Student: The starting design is a 76-residue minibinder against HisF, a subunit of bacterial imidazole glycerol phosphate synthase. How does it sit?

Target: MVVAIDAKKNPGNNSWQVYTHGGRKPIDLDAIDWAKKVEQLGAGEILLTSMDSDGTKDGYDISLNAKVSEAINIPVIASGGAGKLEHMAEVLKKGKADAVLAASIFHFGEYTVSDVKNYLGSAGLPVRPA

Starting design: HNYIEIFAEQDEDDPNIWNVYVMMREDGKPGGLEFIMKVKKEKVDEMVKELRKAVKSVENMDELKDVVLEIWARLR

The predicted pose of the binder on its target:
Amino acid sequence: MVVAIDAKKNPGNNSWQVYTHGGRKPIDLDAIDWAKKVEQLGAGEILLTSMDSDGTKDGYDISLNAKVSEAINIPVIASGGAGKLEHMAEVLKKGKADAVLAASIFHFGEYTVSDVKNYLGSAGLPVRPA
Amino acid sequence: HNYIEIFAEQDEDDPNIWNVYVMMREDGKPGGLEFIMKVKKEKVDEMVKELRKAVKSVENMDELKDVVLEIWARLR
């Protein structure tokens, strides 16, 4: 069971408010507290979207993803903010996400399979081709 | 037609983790890297096999997301 959490950063502090209805309705819930609660209620995974980063192409919210990932034991799927390959790598590493969704933000000719492998690759590692 | 490429590569920092990549391209349309997912080394071969089988019947991005995330959640 994947539970979606849409989160918007609160002004003046390092916390995030939960939104529903595709990001149109604020709920009086802290996003980290809510992630812990849905884990307790039996969620299998969290799809975590940063409303502040979504659509910007300036990168994922690293702090949000890291804080949620540190607070729970179920996988976190990062969403919102991807504009280039480096953003996806960053949220996996610094944001501690278990998976990343980019939603087809890369245009034809921007990245080949070889480009992705070269950027993210480790020397001498085997590859599972299609 | 949709062209879906699936490959895996050992994580740079943790040799017990593999990163599975899903790339999608449509004829005449831009495409690219859709997912990167961490999976345990012991599960990577099964993950890639299951993904390649399942994506053959995928018709759109919403179906791709559902299929990929379901398989990853089960095997990770």

Tutor: The binder's third strand forms backbone hydrogen bonds with target D98, V100 and A102. Its first two strands cover the target helix bearing V113, V116 and L120, while its own helices reach target R128, P75 and I77. All structures and binding changes here are computed from modelled interfaces, not measured.

Student: The first mutant has I36M, D45F and M61Q. Binder I36, on the third strand, rests against target M88 and L92. In the helices, D45 forms a salt bridge with target R128, and M61 grazes target S104. What happens?

Tutor: It is a far poorer predicted binder, so the start remains the working design. No reliable bound arrangement emerges. Losing the salt bridge or reshaping a hydrophobic contact could be responsible, but the mutations cannot be separated.

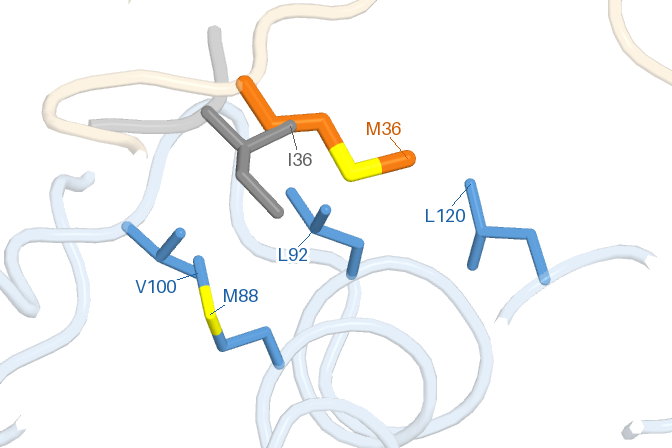
I36M is shown with the old side chain gray, the new one orange, and target M88, L92, V100 and L120 blue. These views use one predicted model apiece and draw its polar contacts as dashes; the discussion ignores those that don't recur across predictions.

Student: What about M23H? That second-strand methionine touches target V113 and V116.

Tutor: It comes out ahead in the prediction and becomes the working design. The histidine lies against target F106, which suggests that a ring suits this aromatic neighbour.

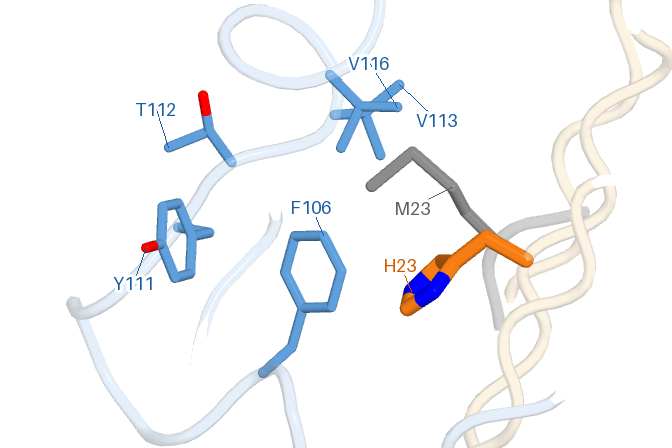
M23H appears with target F106, Y111, V113 and V116.

Student: Next are I6V and E34M. First-strand I6 skims target R128 and P129. Third-strand E34 now meets target M88 and F106, with a backbone bond to A102.

Tutor: This is a predicted gain, and both are kept. V6 has no lasting contact, while M34 retains the glutamate's contacts and adds target V116. Binder R76 also gains a salt bridge to target E45. Taking a charge out of a hydrophobic patch plausibly helps, though I6V may contribute.

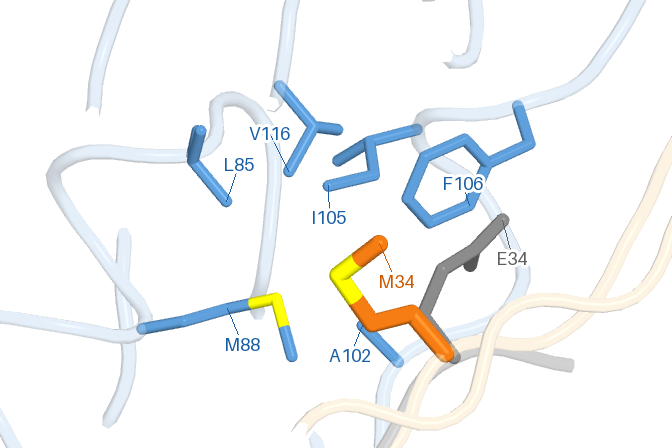
E34M is drawn among target M88, A102, F106 and V116.

Student: How do F7M, P30L, L33V and R76L fare? On the strands, F7 touches target V116, L120 and V127, and L33 touches target L101 and A103. Loop residue P30 meets target H107 and F108, and terminal R76 meets target E45 and P75.

Tutor: They bring a large predicted loss and are dropped. M7 shifts to target V113, L30 keeps only target F108, and V33 only target L101. L76 keeps its neighbours but cannot form the salt bridge. Losing that bridge and the aromatic packing may both matter.

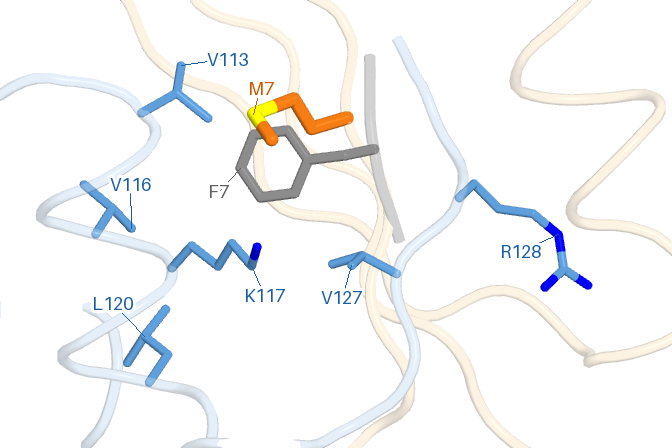
F7M is shown beside target V113, V116, L120 and V127.

Student: Suppose L33V, again beside target L101 and A103, comes with W72Y? On the second helix, W72 covers target P75, I77, D98 and A99.

Tutor: The pair is predicted to be tolerated, but with no advantage it is not kept. V33 only brushes the target. Y72 preserves most of the packing and hydrogen-bonds to the backbone of target D98, so another aromatic ring seems able to serve here.

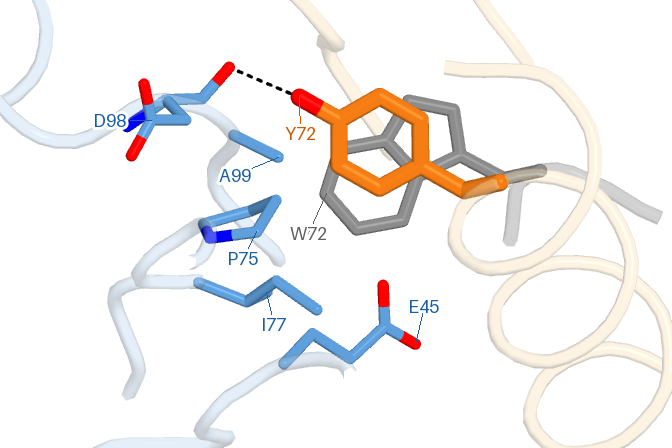
W72Y appears with target P75, I77, D98 and A99.

Student: Now take F7I, G32M, F35I and I36W. F7 contacts target V116, L120 and V127, and loop residue G32 grazes target F106. On the third strand, F35 meets target L101, and I36 meets target M88, L92 and V100.

Tutor: This mutant comes out behind in the prediction. I7 moves to target K117 and G124, M32 leans on target F106, I35 keeps target L101, and W36 adds target A89 and Y119. Binder H23 loses target F106, so the added bulk may displace useful packing.

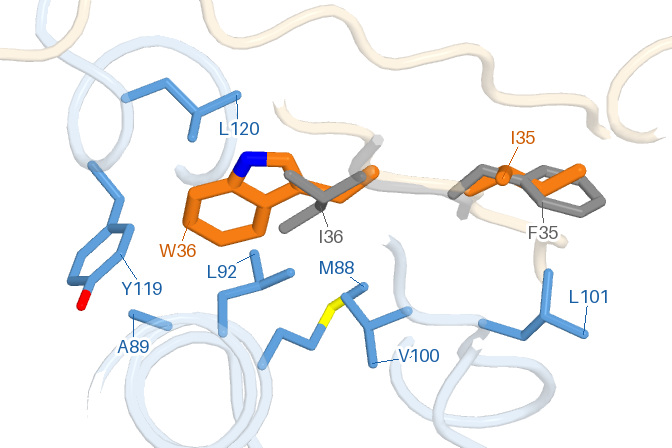
I36W and F35I are shown with target M88, L92, V100, L101 and Y119.

Student: And L33M, F35L, M61H and E70S? L33 and F35 share target L101, with L33 also on target A103. The other two, in the second helix, have no regular contact.

Tutor: That is a better predicted binder, and all four enter the working design. M33 and L35 both touch target L101, while H61 and S70 stay off the interface. The contacts do not explain the gain.

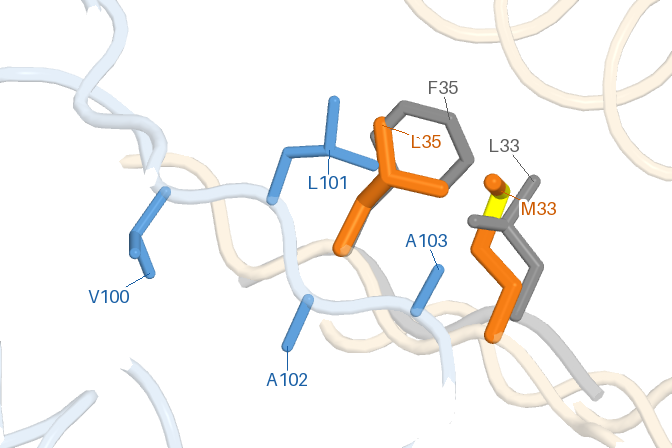
L33M and F35L are drawn beside target V100, L101, A102 and A103.

Student: What do F7W and H23F do? At this point F7 rests on target V116, and H23 on target F106.

Tutor: They come out level in the prediction, so the working design stands. W7 reaches target K117 and L120, and F23 spans target F106, F108 and V116. Binder M34 loses target V116, however, so the new packing may merely replace the old.

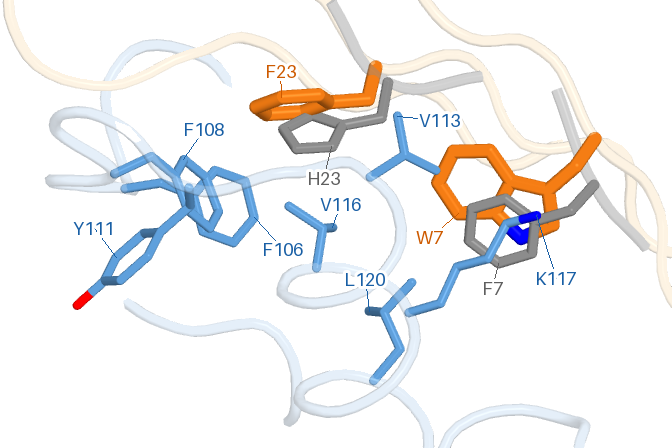
F7W and H23F appear with target F106, F108, V116, K117 and L120.

Student: How about A8S and R25L, on the first and second strands? Neither original residue consistently touches the target.

Tutor: Predicted binding is about the same, and neither is adopted. S8 skims target P126 through R128, and L25 stays clear. Binder G32 loses a backbone bond to target S104, apparently at little cost.

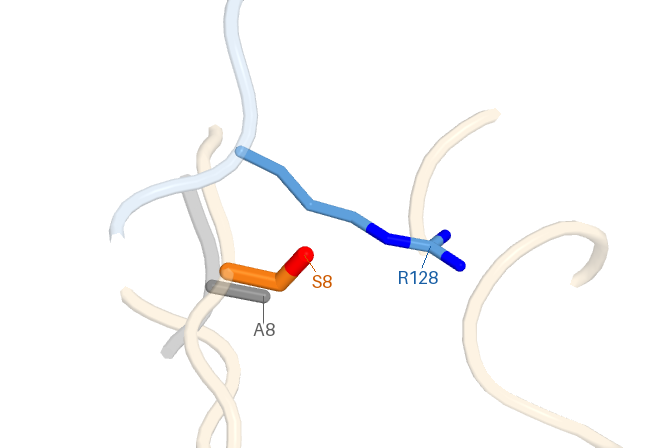
A8S is shown near target R128.

Student: Consider H23I, G31W, V44E and A73N. H23 lies against target F106, and loop residue G31 brushes target F106 through F108. In the helices, V44 has no stable contact and A73 grazes target E45.

Tutor: The set is predicted to be damaging. I23 trades target F106 for V116, W31 meets target S104 and bonds to the F106 backbone, and N73 touches target E45. Binder M34 loses target V116. Removing the ring at position 23 may hurt, as may placing a charge at 44.

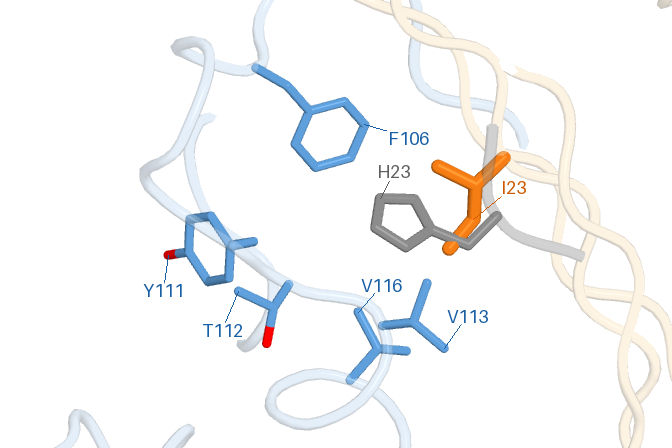
H23I is drawn with target F106, Y111, V113 and V116.

Student: What of A8F, M34S and L35K? A8 lacks a steady partner, M34 sits among target M88, F106 and V116, and L35 touches target L101.

Tutor: The mutant falls far behind in the prediction, with no dependable placement on the target. A small polar residue and a charged one probably suit this hydrophobic surface badly, though the bulky F8 could also interfere.

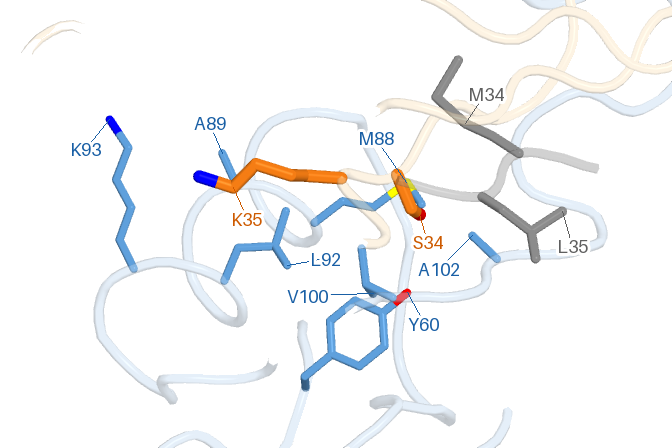
M34S and L35K are laid onto the earlier design's pose, with target M88, L92, V100 and A102.

Student: And R25L alone, where the arginine has no regular contact?

Tutor: It is predicted to be neutral and is left out. L25 reaches target V113 this time, while binder G32 again loses its bond to target S104. These small changes may offset each other.

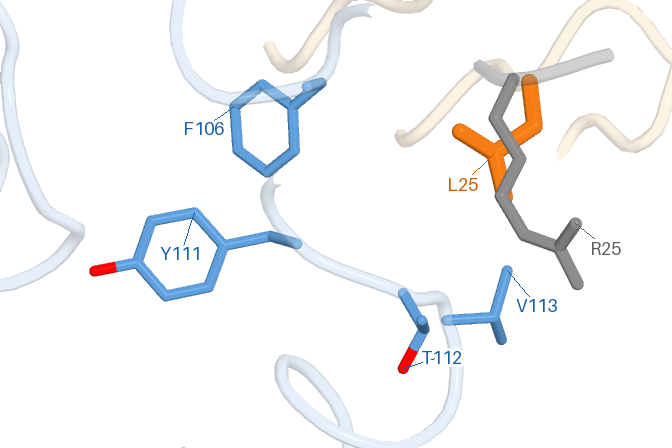
R25L appears beside target F106, Y111, T112 and V113.

Student: E5I and E9F both replace first-strand glutamates. E5 touches target V113, and E9 has no settled contact. What follows?

Tutor: A predicted loss. I5 keeps target V113, and F9 finds target L120 and V127, but binder H23 loses target F106 and binder M34 loses target V116. The extra hydrophobic contact seems to come at the expense of packing elsewhere.

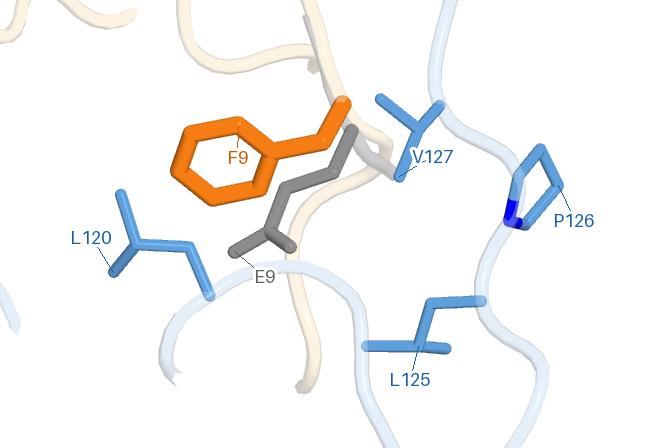
E9F is shown with target L120, L125, P126 and V127.

Student: Next come H23M, G31R, I36Y and K38Y. H23 touches target F106, which G31 brushes, and I36 nestles against target M88, L92 and V100. Third-strand K38 hydrogen-bonds to the target backbone at L92, A97 and D98.

Tutor: This is a much poorer predicted binder, and its position is too uncertain to assign contacts. The tyrosines may crowd the strand pairing and remove the lysine's side-chain bonds. The mutant also reverses the earlier favorable M23H.

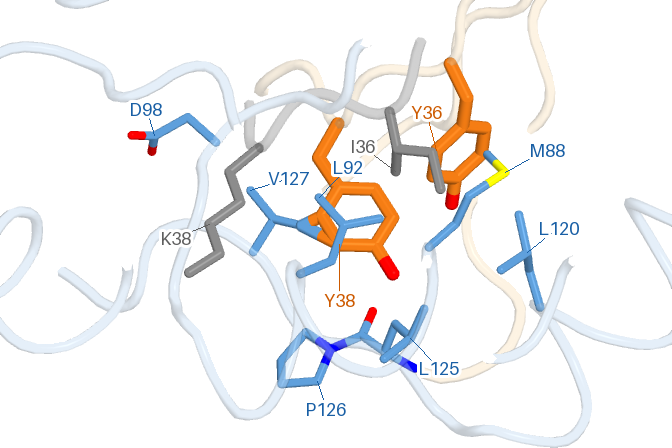
I36Y and K38Y are drawn with target M88, L92, D98 and L120.

Student: What if F7W and H23F come with Y21N? F7 touches target V116, H23 touches target F106, and second-strand Y21 touches target L120.

Tutor: Together they are predicted to be advantageous, and all three join the working design. W7 covers target V116, K117 and L120, F23 meets target F106 and V113, and N21 keeps target L120. Since the pair alone comes out level, Y21N makes the difference in this setting. Perhaps its smaller side chain leaves room for the tryptophan.

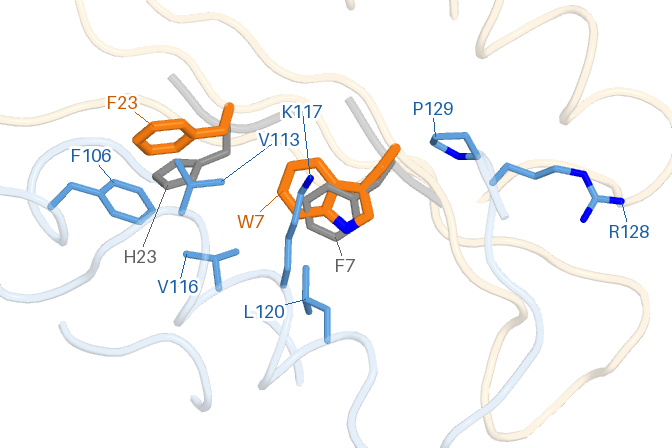
F7W and H23F are shown among target F106, V113, V116, K117 and L120.

Student: How about Q10G, R25K and R76K? First-strand Q10 lies against target P126 and bonds to its backbone, and R25 grazes target Y111. R76 touches target P75, pairs with E45 and bonds to the G44 backbone.

Tutor: They come out behind in the prediction. G10 keeps the backbone bond but loses the packing, and K25 has no lasting contact. K76 keeps the salt bridge but loses target G44, so charge alone may not replace arginine, although the glycine could also loosen its strand.

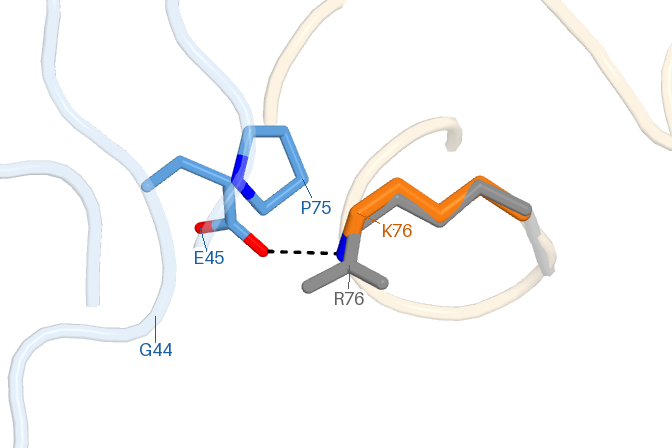
R76K appears with target G44, E45 and P75.

Student: E12K and K38E both reverse charges. Loop residue E12 skims target K93, A123 and L125, while K38 bonds to the target backbone at L92, A97 and D98. What is the result?

Tutor: The predicted loss is large. K12 bonds to the backbone of target Y119, but E38 loses the hydrogen bonds to target L92 and A97. Glutamate's side chain cannot donate to backbone carbonyls as lysine's does, which is a likely contributor. Binder A8 also loses its current backbone bond to target R128.

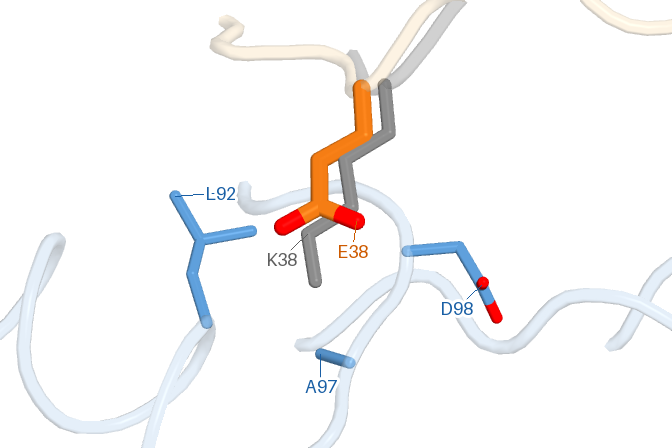
K38E is drawn beside target L92, A97 and D98.

Student: And A8Q with R76F? A8 has that bond to target R128, and R76 engages target G44, E45 and P75.

Tutor: This is a poorer predicted binder. Q8 only brushes target R128, and binder Q10 and W18 lose target P126. F76 rests on target P75 and D98 without the arginine's polar bonds. Either site could account for the loss.

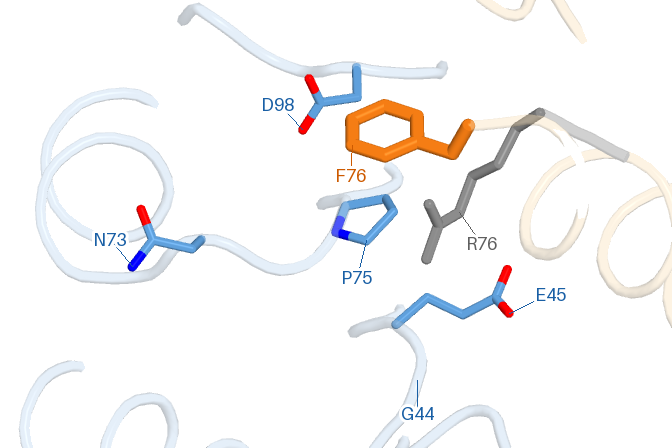
R76F is shown with target G44, E45, P75 and D98.

Student: Which design is best overall?

Tutor: The working design that takes in Y21N is best, and it is a far better predicted binder than the start. Its modelled interface is confident, and it carries I6V, F7W, Y21N, M23F, L33M, E34M, F35L, M61H and E70S.

Final design: HNYIEVWAEQDEDDPNIWNVNVFMREDGKPGGMMLIMKVKKEKVDEMVKELRKAVKSVENHDELKDVVLSIWARLR

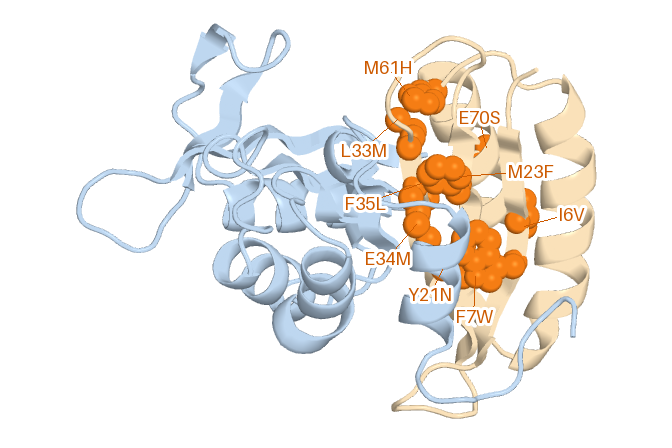
The whole final complex shows the target in pale blue and the binder in pale orange, with side chains that differ from the start as orange spheres.

Student: So what does this target want from a binder?

Tutor: The predictions favor a strand paired with target D98 through A102, carrying medium-sized hydrophobic side chains at binder positions 34 to 36 and a lysine at 38 to bond with the target backbone. They favor aromatic rings at binder 7 and 23, over the target's V113 to L120 helix and F106, together with a smaller residue at 21. They also favor an aromatic residue at binder 72, against target P75 and I77, and arginine at binder 76, beside target G44 and E45.

The warnings are less certain because they come from combined mutations. The predictions argue against polar replacements for binder M34 and L35, large rings at 36, giving up K38 or R76, and adding hydrophobic bulk that displaces existing contacts.